# Side-chain replacements in a nanobody directed at a Vibrio chemotaxis protein

The site on this Vibrio chemotaxis protein posed a problem of mixed chemistry. Valine, methionine, leucine and tryptophan side chains lay among lysines, acidic residues and exposed backbone, so a binder had to cover nonpolar surface while accommodating the polar groups around it.

Target sequence: MKIEGLILDKSDITAEVKKRFVTEQMFMVGKVNLITTNPTQTITFHVSEELWSDGRGAESLLSLVGQRTTFDLEFKQFNYCDKEGHHLEITGFHLFKLPSVSPMKS

Starting nanobody (VHH), 113 residues: QVQLVESGGGLVQPGRSLRLSCAASGYTLSDEQIAWYRQAPGKQRELVASINNKDSTKYADSVKGRFTISRDNGKNTVYLQMNSLKPEDTAVYYCNVVLRNYWGQGTQVTVSS

This is the structural model for those sequences.
């Protein structure tokens, strides 16, 4: 889904360290607070390891701070069990792809 | 001009300690998210430790209890204290400003008898 909003400040972009379930290897993902328009509200979306890509995704998002932008988000709501029967719940907005940055004519 | 410079690497015997430094010029580290990575020859780069903008820290299991990441805002520097070094800690160590994708040149750590 397409959501128009504003990343207000660089502090609204955060790296989070996660561990892979089986290997316990650490990796980074992103978390972004977005102020939407019409209506005005705050939502949080998550950025996958692939889109975060050693900070390249963060650099792209940081360039959009203060700039009203349309984000392509996917709402995910999954419940499943791991191999040991533990209930896992994944819910929330996830970035589908990095926003396209249109170059300014100059 | 932003530069990150890692230092403090070297050749040490197993069980010894080193402190790595990551000093920034042209950029302020005090509220940044900083990570230390390492890469051994023939291996993929791996995340070793991170410190977020609220000074919360995370560590790889292989270094937890032995390594400590810290920040000195007065010196615009982030440190990695490495205790009880093992041969498997041998690698080039890099610091990284996570949101800006800024990387240093790396500092070599070699742990050998």
């Amino acid at each position: 889904m397409k959501i128009e909003g504003l990343i207000l400040d660089k502090s609204d972009i955060t790296a989070e360290v996660k561990k892979r379930f089986v290997t316990e290897q650490m990796f980074m993902v992103g978390k972004v607070n977005l102020i939407t328009t019409n209506p005005t509200q705050t939502i949080t979306f998550h950025v996958s390891e692939e889109l975060w890509s050693d900070g390249r995704g963060a650099e792209s998002l940081l360039s959009l701070v203060g700039q009203r932008t349309t984000f392509d988000l996917e709402f995910k709501q999954f419940n499943y069990c791991d191999k040991e029967g533990h209930h896992l719940e994944i819910t929330g907005f996830h970035l589908f792809k990095l926003p396209s940055v249109s170059p300014m004519k100059s | 001009q932003v530069q990150l410079v890692e230092s403090g690497g070297g050749l040490v015997q197993p069980g010894r300690s080193l402190r790595l430094s990551c000093a920034a010029s042209g950029y302020t580290l005090s509220d940044e998210q900083i990570a230390w990575y390492r890469q051994a020859p023939g291996k993929q780069r791996e995340l070793v430790a991170s410190i977020n903008n609220k000074d919360s820290t995370k560590y790889a299991d292989s270094v937890k209890g032995r390594f400590t990441i810290s920040r000195d805002n007065g010196k615009n520097t982030v440190y990695l204290q490495m205790n009880s070094l093992k041969p498997e800690d041998t690698a080039v160590y890099y610091c990284n400003v996570v949101l800006r994708n800024y990387w240093g040149q790396g500092t070599q750590v070699t742990v050998s008898s």

All structures and binding effects described here, however plausible, were computed and not measured. Numbering is sequential along each chain rather than by antibody convention, and residues belong to the binder unless assigned to the target. Each design was compared with the parent sequence, the best one up to that point.

## K58W and V98F

Against the target, the K58W/V98F design was predicted to perform far worse than the parent sequence. K58 in CDR2 had rested against target V17, and V98 in CDR3 against target M28. With aromatic rings at both positions, the binder could not be placed reliably. Crowding was a possible cause, but neither replacement was tested alone.

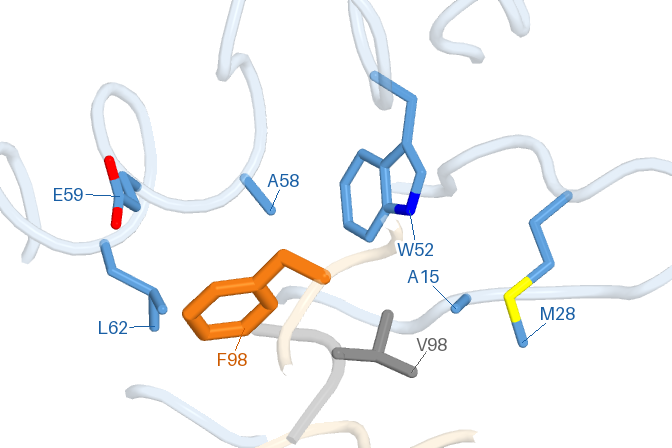
V98F near target M28 and W52, with the old side chain in gray, the new one in orange and target residues in blue. Dashes in these pictures mark polar contacts in a single prediction; the text goes by what most predictions agree on, which may be fewer bonds.

## Q33V and V98I

Q33V with V98I sharply lowered the predicted affinity relative to the parent sequence. Q33 in CDR1 had hydrogen-bonded to the backbone of target I13 and A15 and lain against target T14. A valine side chain cannot form such bonds, and isoleucine added bulk beside target M28. No dependable binding geometry emerged, and either change could have been responsible.

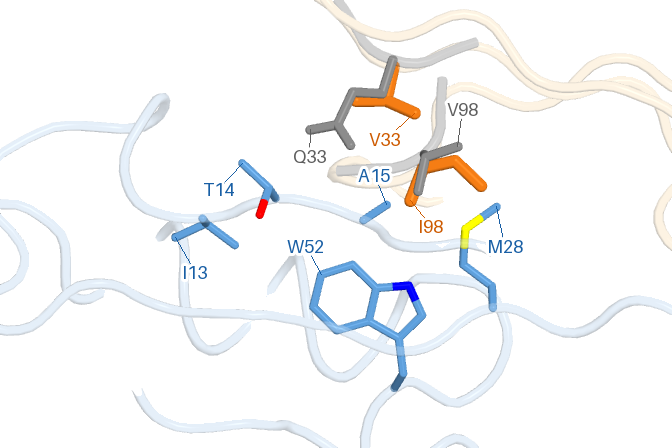
V98I and Q33V with target I13, T14, A15, M28 and W52.

## L99F

L99F yielded a much looser predicted binder than the parent sequence. The CDR3 leucine had contacted target W52, whereas the phenylalanine design had no well-defined placement. Both side chains are hydrophobic, which suggested that the ring's size or shape was the difficulty.

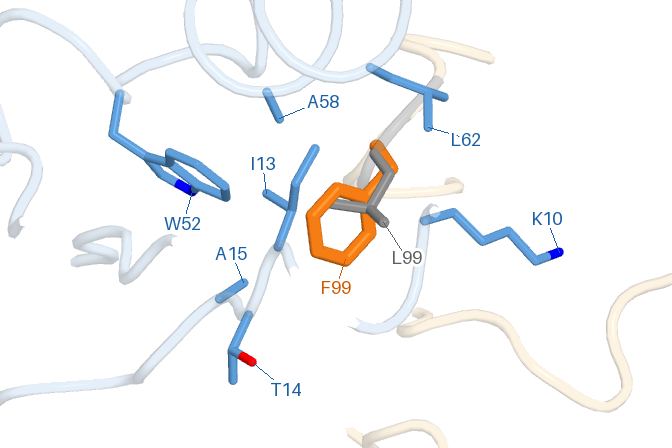
L99F with target I13, W52 and L62.

## K58E and R100N

In the modelled complex, the K58E/R100N design bound more favorably than the parent sequence. E58 retained the contact with target V17, while N100 in CDR3 only grazed target E59 and L62, the latter previously contacted by arginine. No added contact accounted for the gain, although less positive charge may have suited a site bearing several lysines. Both replacements were carried forward.

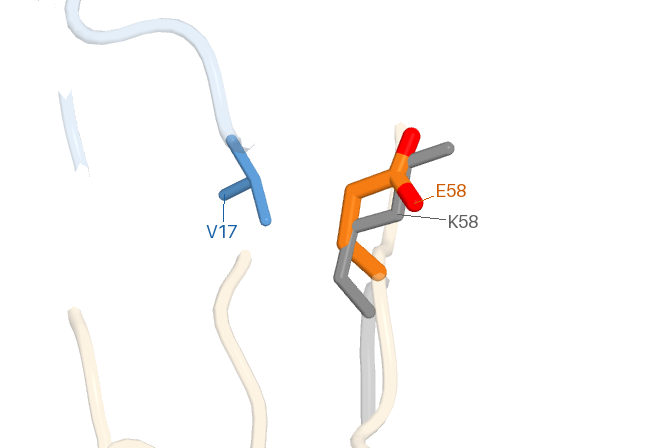
K58E beside target V17.

## N52T and N100R

With N52T and N100R, predicted binding deteriorated versus the parent sequence. Position 52 in CDR2 made no lasting target contact as either residue. The restored arginine again lay against target L62; R45 gained a salt bridge to target D54, and N101 a contact with target G55. However, Q33 lost its backbone bond to target I13 and its contact with target T14. The result was consistent with a preference for asparagine at 100, though N52T may have contributed.

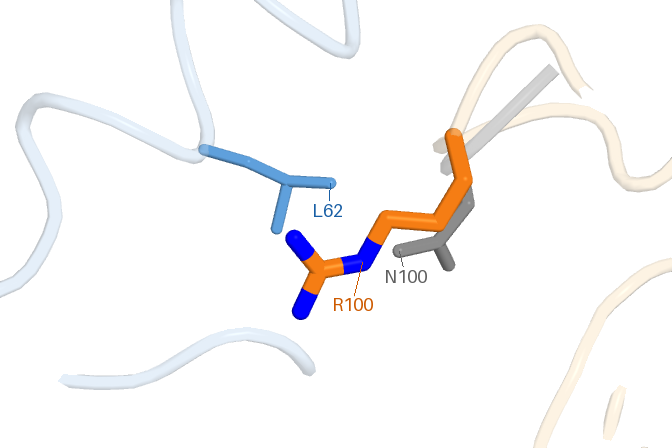
N100R beside target L62.

## S50G and N101L

The S50G/N101L design was expected to perform far worse against the target than the parent sequence. S50 in CDR2 had only brushed target V17 and M28, and N101 in CDR3 had lain against target E59. The new complex could not be modelled with confidence. Leucine may have been a poor neighbor for a carboxylate, or glycine may have loosened CDR2.

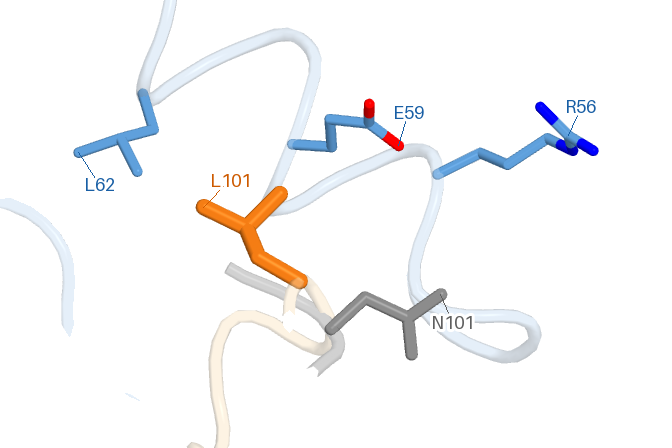
N101L with target R56, E59 and L62.

## Q33R

Relative to the parent sequence, Q33R lowered the computed affinity. Arginine kept the backbone hydrogen bond to target A15 and lay against target A15 and M28, but gave up the glutamine's bond to target I13 and contact with target T14. The shorter, neutral amide apparently fitted this strand better.

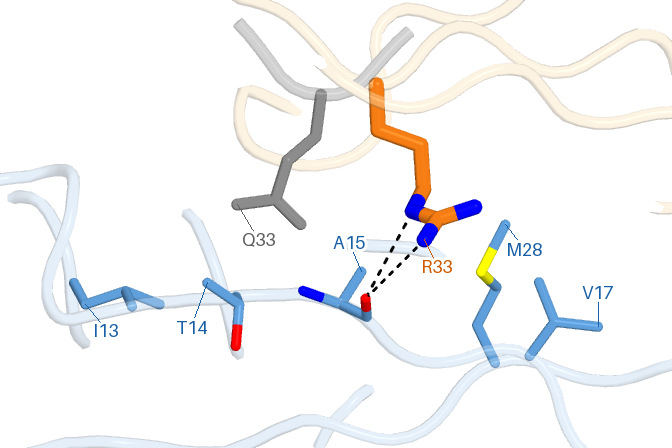
Q33R with target I13, T14, A15 and M28.

## L99I

L99I gave a tighter predicted binder than the parent sequence. Leucine had contacted target I13 and W52; isoleucine kept both and added target K10, T14 and L62. Nearby, N100 gained a hydrogen bond to target K10, while N101 bonded to target E59 and touched target G55. Q33 lost its interactions with target I13 and T14. Branching closer to the backbone probably seated the loop better without adding volume, and I99 was carried forward.

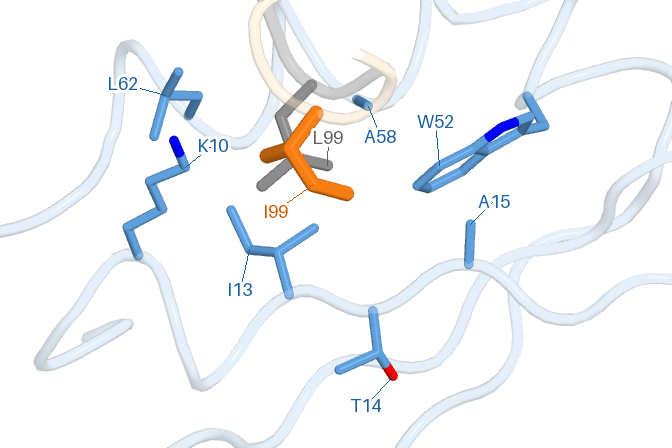
L99I with target K10, I13, T14, W52 and L62.

## E58L and N101G

When modelled with the target, the E58L/N101G design bound far less favorably than the parent sequence. L58 still contacted target V17 and also reached target K83, and W103 gained a contact with target D54. G101, however, lost the hydrogen bond and packing with target E59 and scarcely reached target G55. Removing the amide was a plausible cause, as was removing the negative charge near target K83.

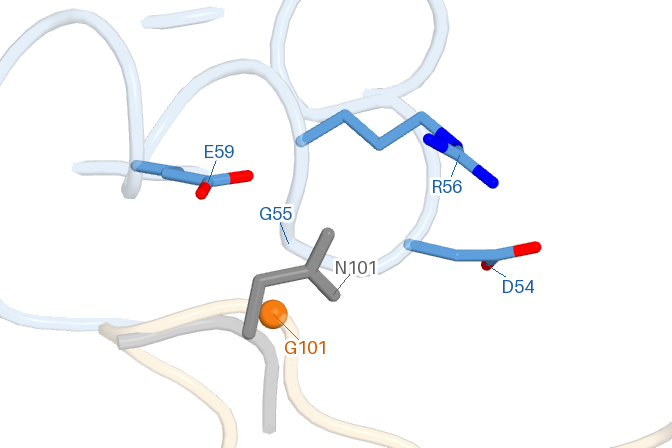
N101G with target D54, G55 and E59.

## E58H and Y59G

Predicted binding held roughly steady versus the parent sequence with E58H and Y59G. Histidine contacted target V17 as glutamate had. Y59 in CDR2 had only skimmed target K19 and M26, and glycine retained a marginal contact with the latter. Unless the effects cancelled, neither the charge at 58 nor the ring at 59 was essential. The parent sequence was kept.

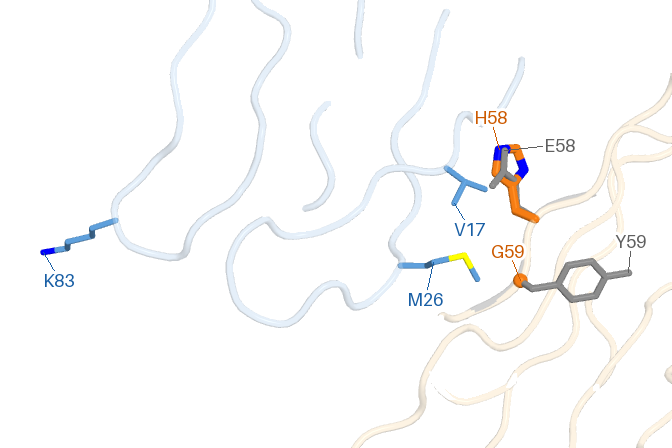
E58H and Y59G with target V17, M26 and K83.

## N100L

The N100L design performed worse than the parent sequence in the predictions. Asparagine had hydrogen-bonded to target K10 and contacted target L62. Leucine, similar in size but nonpolar, merely lay against target K10, and the bond from Y27 in CDR1 to that lysine also disappeared. The lysine's charged tip appeared to need polar partners.

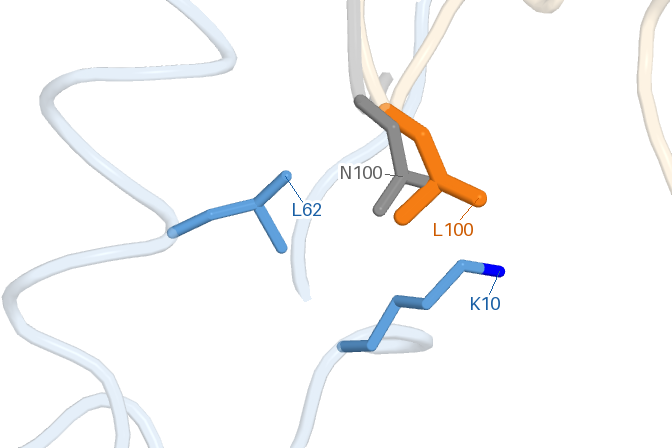
N100L with target K10 and L62.

## E32G and Y59I

E32G together with Y59I reduced the expected affinity relative to the parent sequence. Glycine removed the salt bridge from CDR1 to target K10, and Y27, I99 and N100 also lost their interactions with that lysine. I59, like tyrosine, made only a glancing contact with target M26. The contacts therefore pointed to E32G, although it was not isolated.

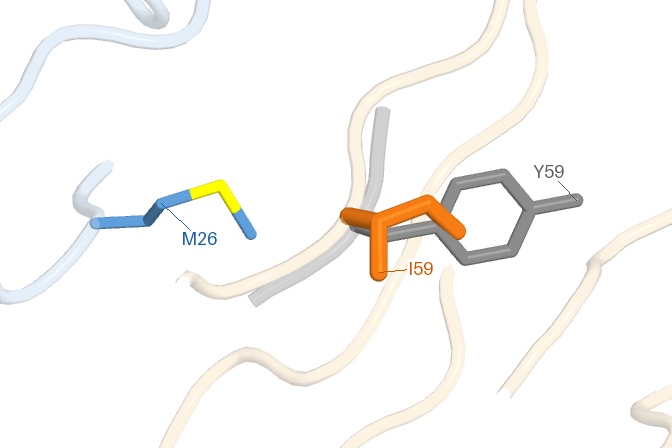
Y59I beside target M26.

## E32Y

E32Y produced a far looser predicted binder than the parent sequence. Tyrosine lay against target K10 and hydrogen-bonded to it, but could not supply the salt bridge. As with glycine, Y27, I99 and N100 lost their hold on the lysine. The carboxylate thus seemed to position target K10 for several partners at once.

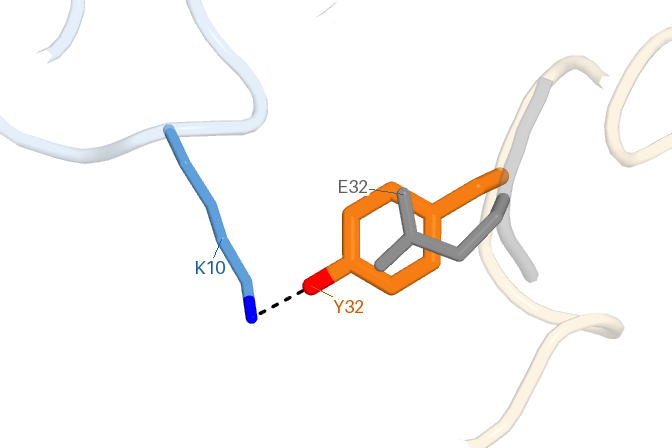
E32Y beside target K10.

## S50N and N101Q

In the computed complex, the S50N/N101Q design bound about as favorably as the parent sequence. N50 made fuller contact with target V17 than serine had. Q101 remained against target G55 and E59 but lacked the hydrogen bond to the latter. Either that bond was dispensable or the gain at 50 offset its loss. Neither replacement was retained.

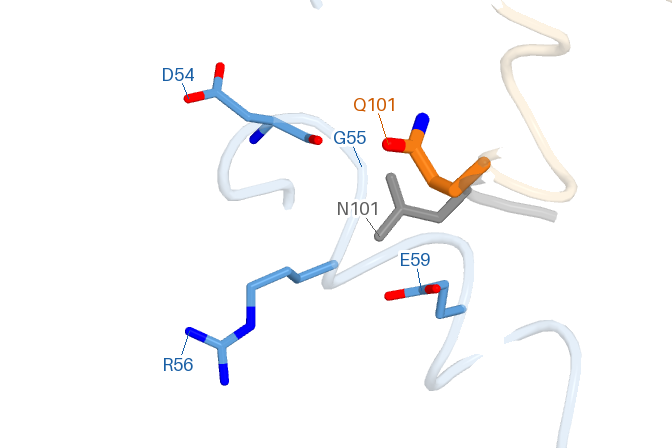
N101Q with target G55 and E59.

## N53R and Y59E

With N53R and Y59E, predicted binding improved over the parent sequence. N53 in CDR2 had made no consistent target contact. Arginine, long and rich in hydrogen-bond donors, bonded to the backbone of target K10 and I13 and to target T14, and rested against target S11. The binder's new E59 only skimmed target M26. R53 was therefore the likelier source of the gain, though it was not tested alone. Both replacements were carried forward.

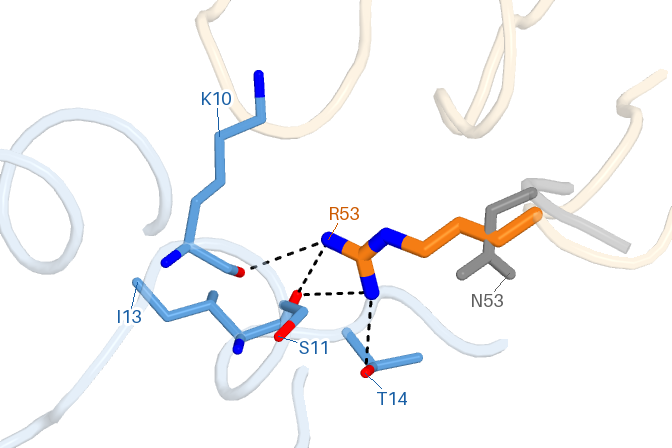
N53R with target K10, S11, I13 and T14.

## A35V and I99G

The A35V/I99G design was predicted to fare far worse against the target than the parent sequence. V35 in CDR1 met target M28 more fully than alanine had. G99, however, lost the isoleucine's packing against target K10, I13, T14, W52 and L62, leaving only faint contacts with target A58, E59 and L62. Hydrogen bonds from Y27 to target K10 and from R53 to target T14 also vanished.

In exchange, D31 formed a salt bridge with target K10, V98 reached target A15, and K64 no longer lay near the like charge of target K19. The vacated hydrophobic space probably outweighed these gains, although A35V may have shared responsibility.

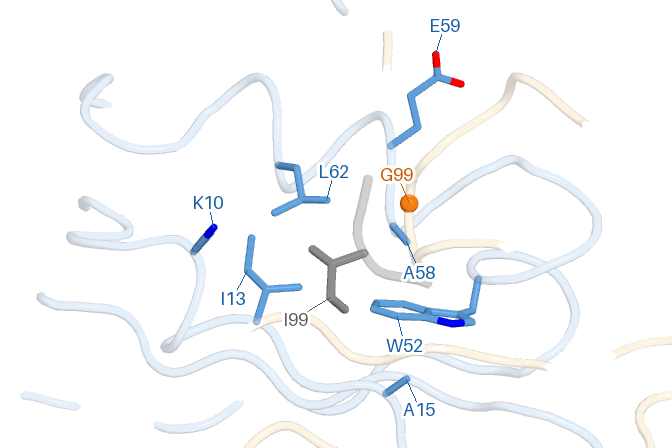
I99G with target K10, I13, W52 and L62.

## Final design and site preferences

The best design carried N53R, K58E, Y59E, L99I and R100N. It was predicted to bind far better than the starting nanobody, with a confidently modelled interface.

Final sequence: QVQLVESGGGLVQPGRSLRLSCAASGYTLSDEQIAWYRQAPGKQRELVASINRKDSTEEADSVKGRFTISRDNGKNTVYLQMNSLKPEDTAVYYCNVVINNYWGQGTQVTVSS

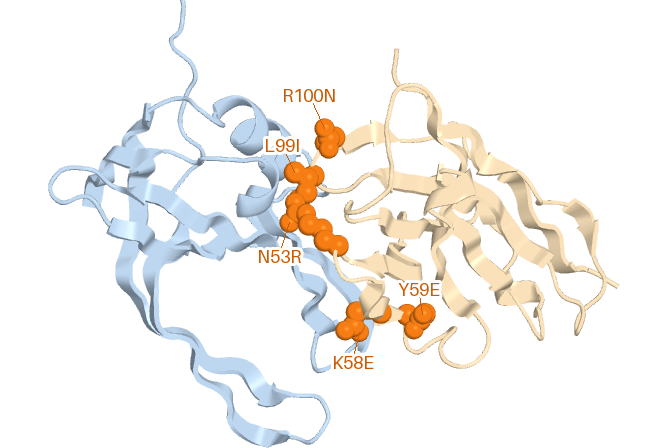
The final complex, with the target in pale blue, the binder in pale orange and side chains that differ from the start as orange spheres.

The predictions favored an aliphatic anchor beside a polar network. At 99, isoleucine against target I13, W52 and L62 was preferred to leucine. Target K10 was best served by a carboxylate at 32, supported by hydrogen bonds from Y27 and N100. Glutamine at 33 and, probably, arginine at 53 suited the target backbone nearby, while an amide at 101 was compatible with target E59. Positions 58 and 59 allowed some variation.

Framework L47 covered target V17, M26 and M28, and D61 paired with target K19, but neither was varied. Nor were the like-charge approaches of D61 to target E24 and K64 to target K19 tested directly.

The predictions argued against phenylalanine at 99, tyrosine at 32, arginine at 33 and leucine at 100. Less certainly, because the replacements came in pairs, they also disfavored enlarging V98, restoring arginine at 100, placing glycine at 32 or 99, and removing the amide at 101.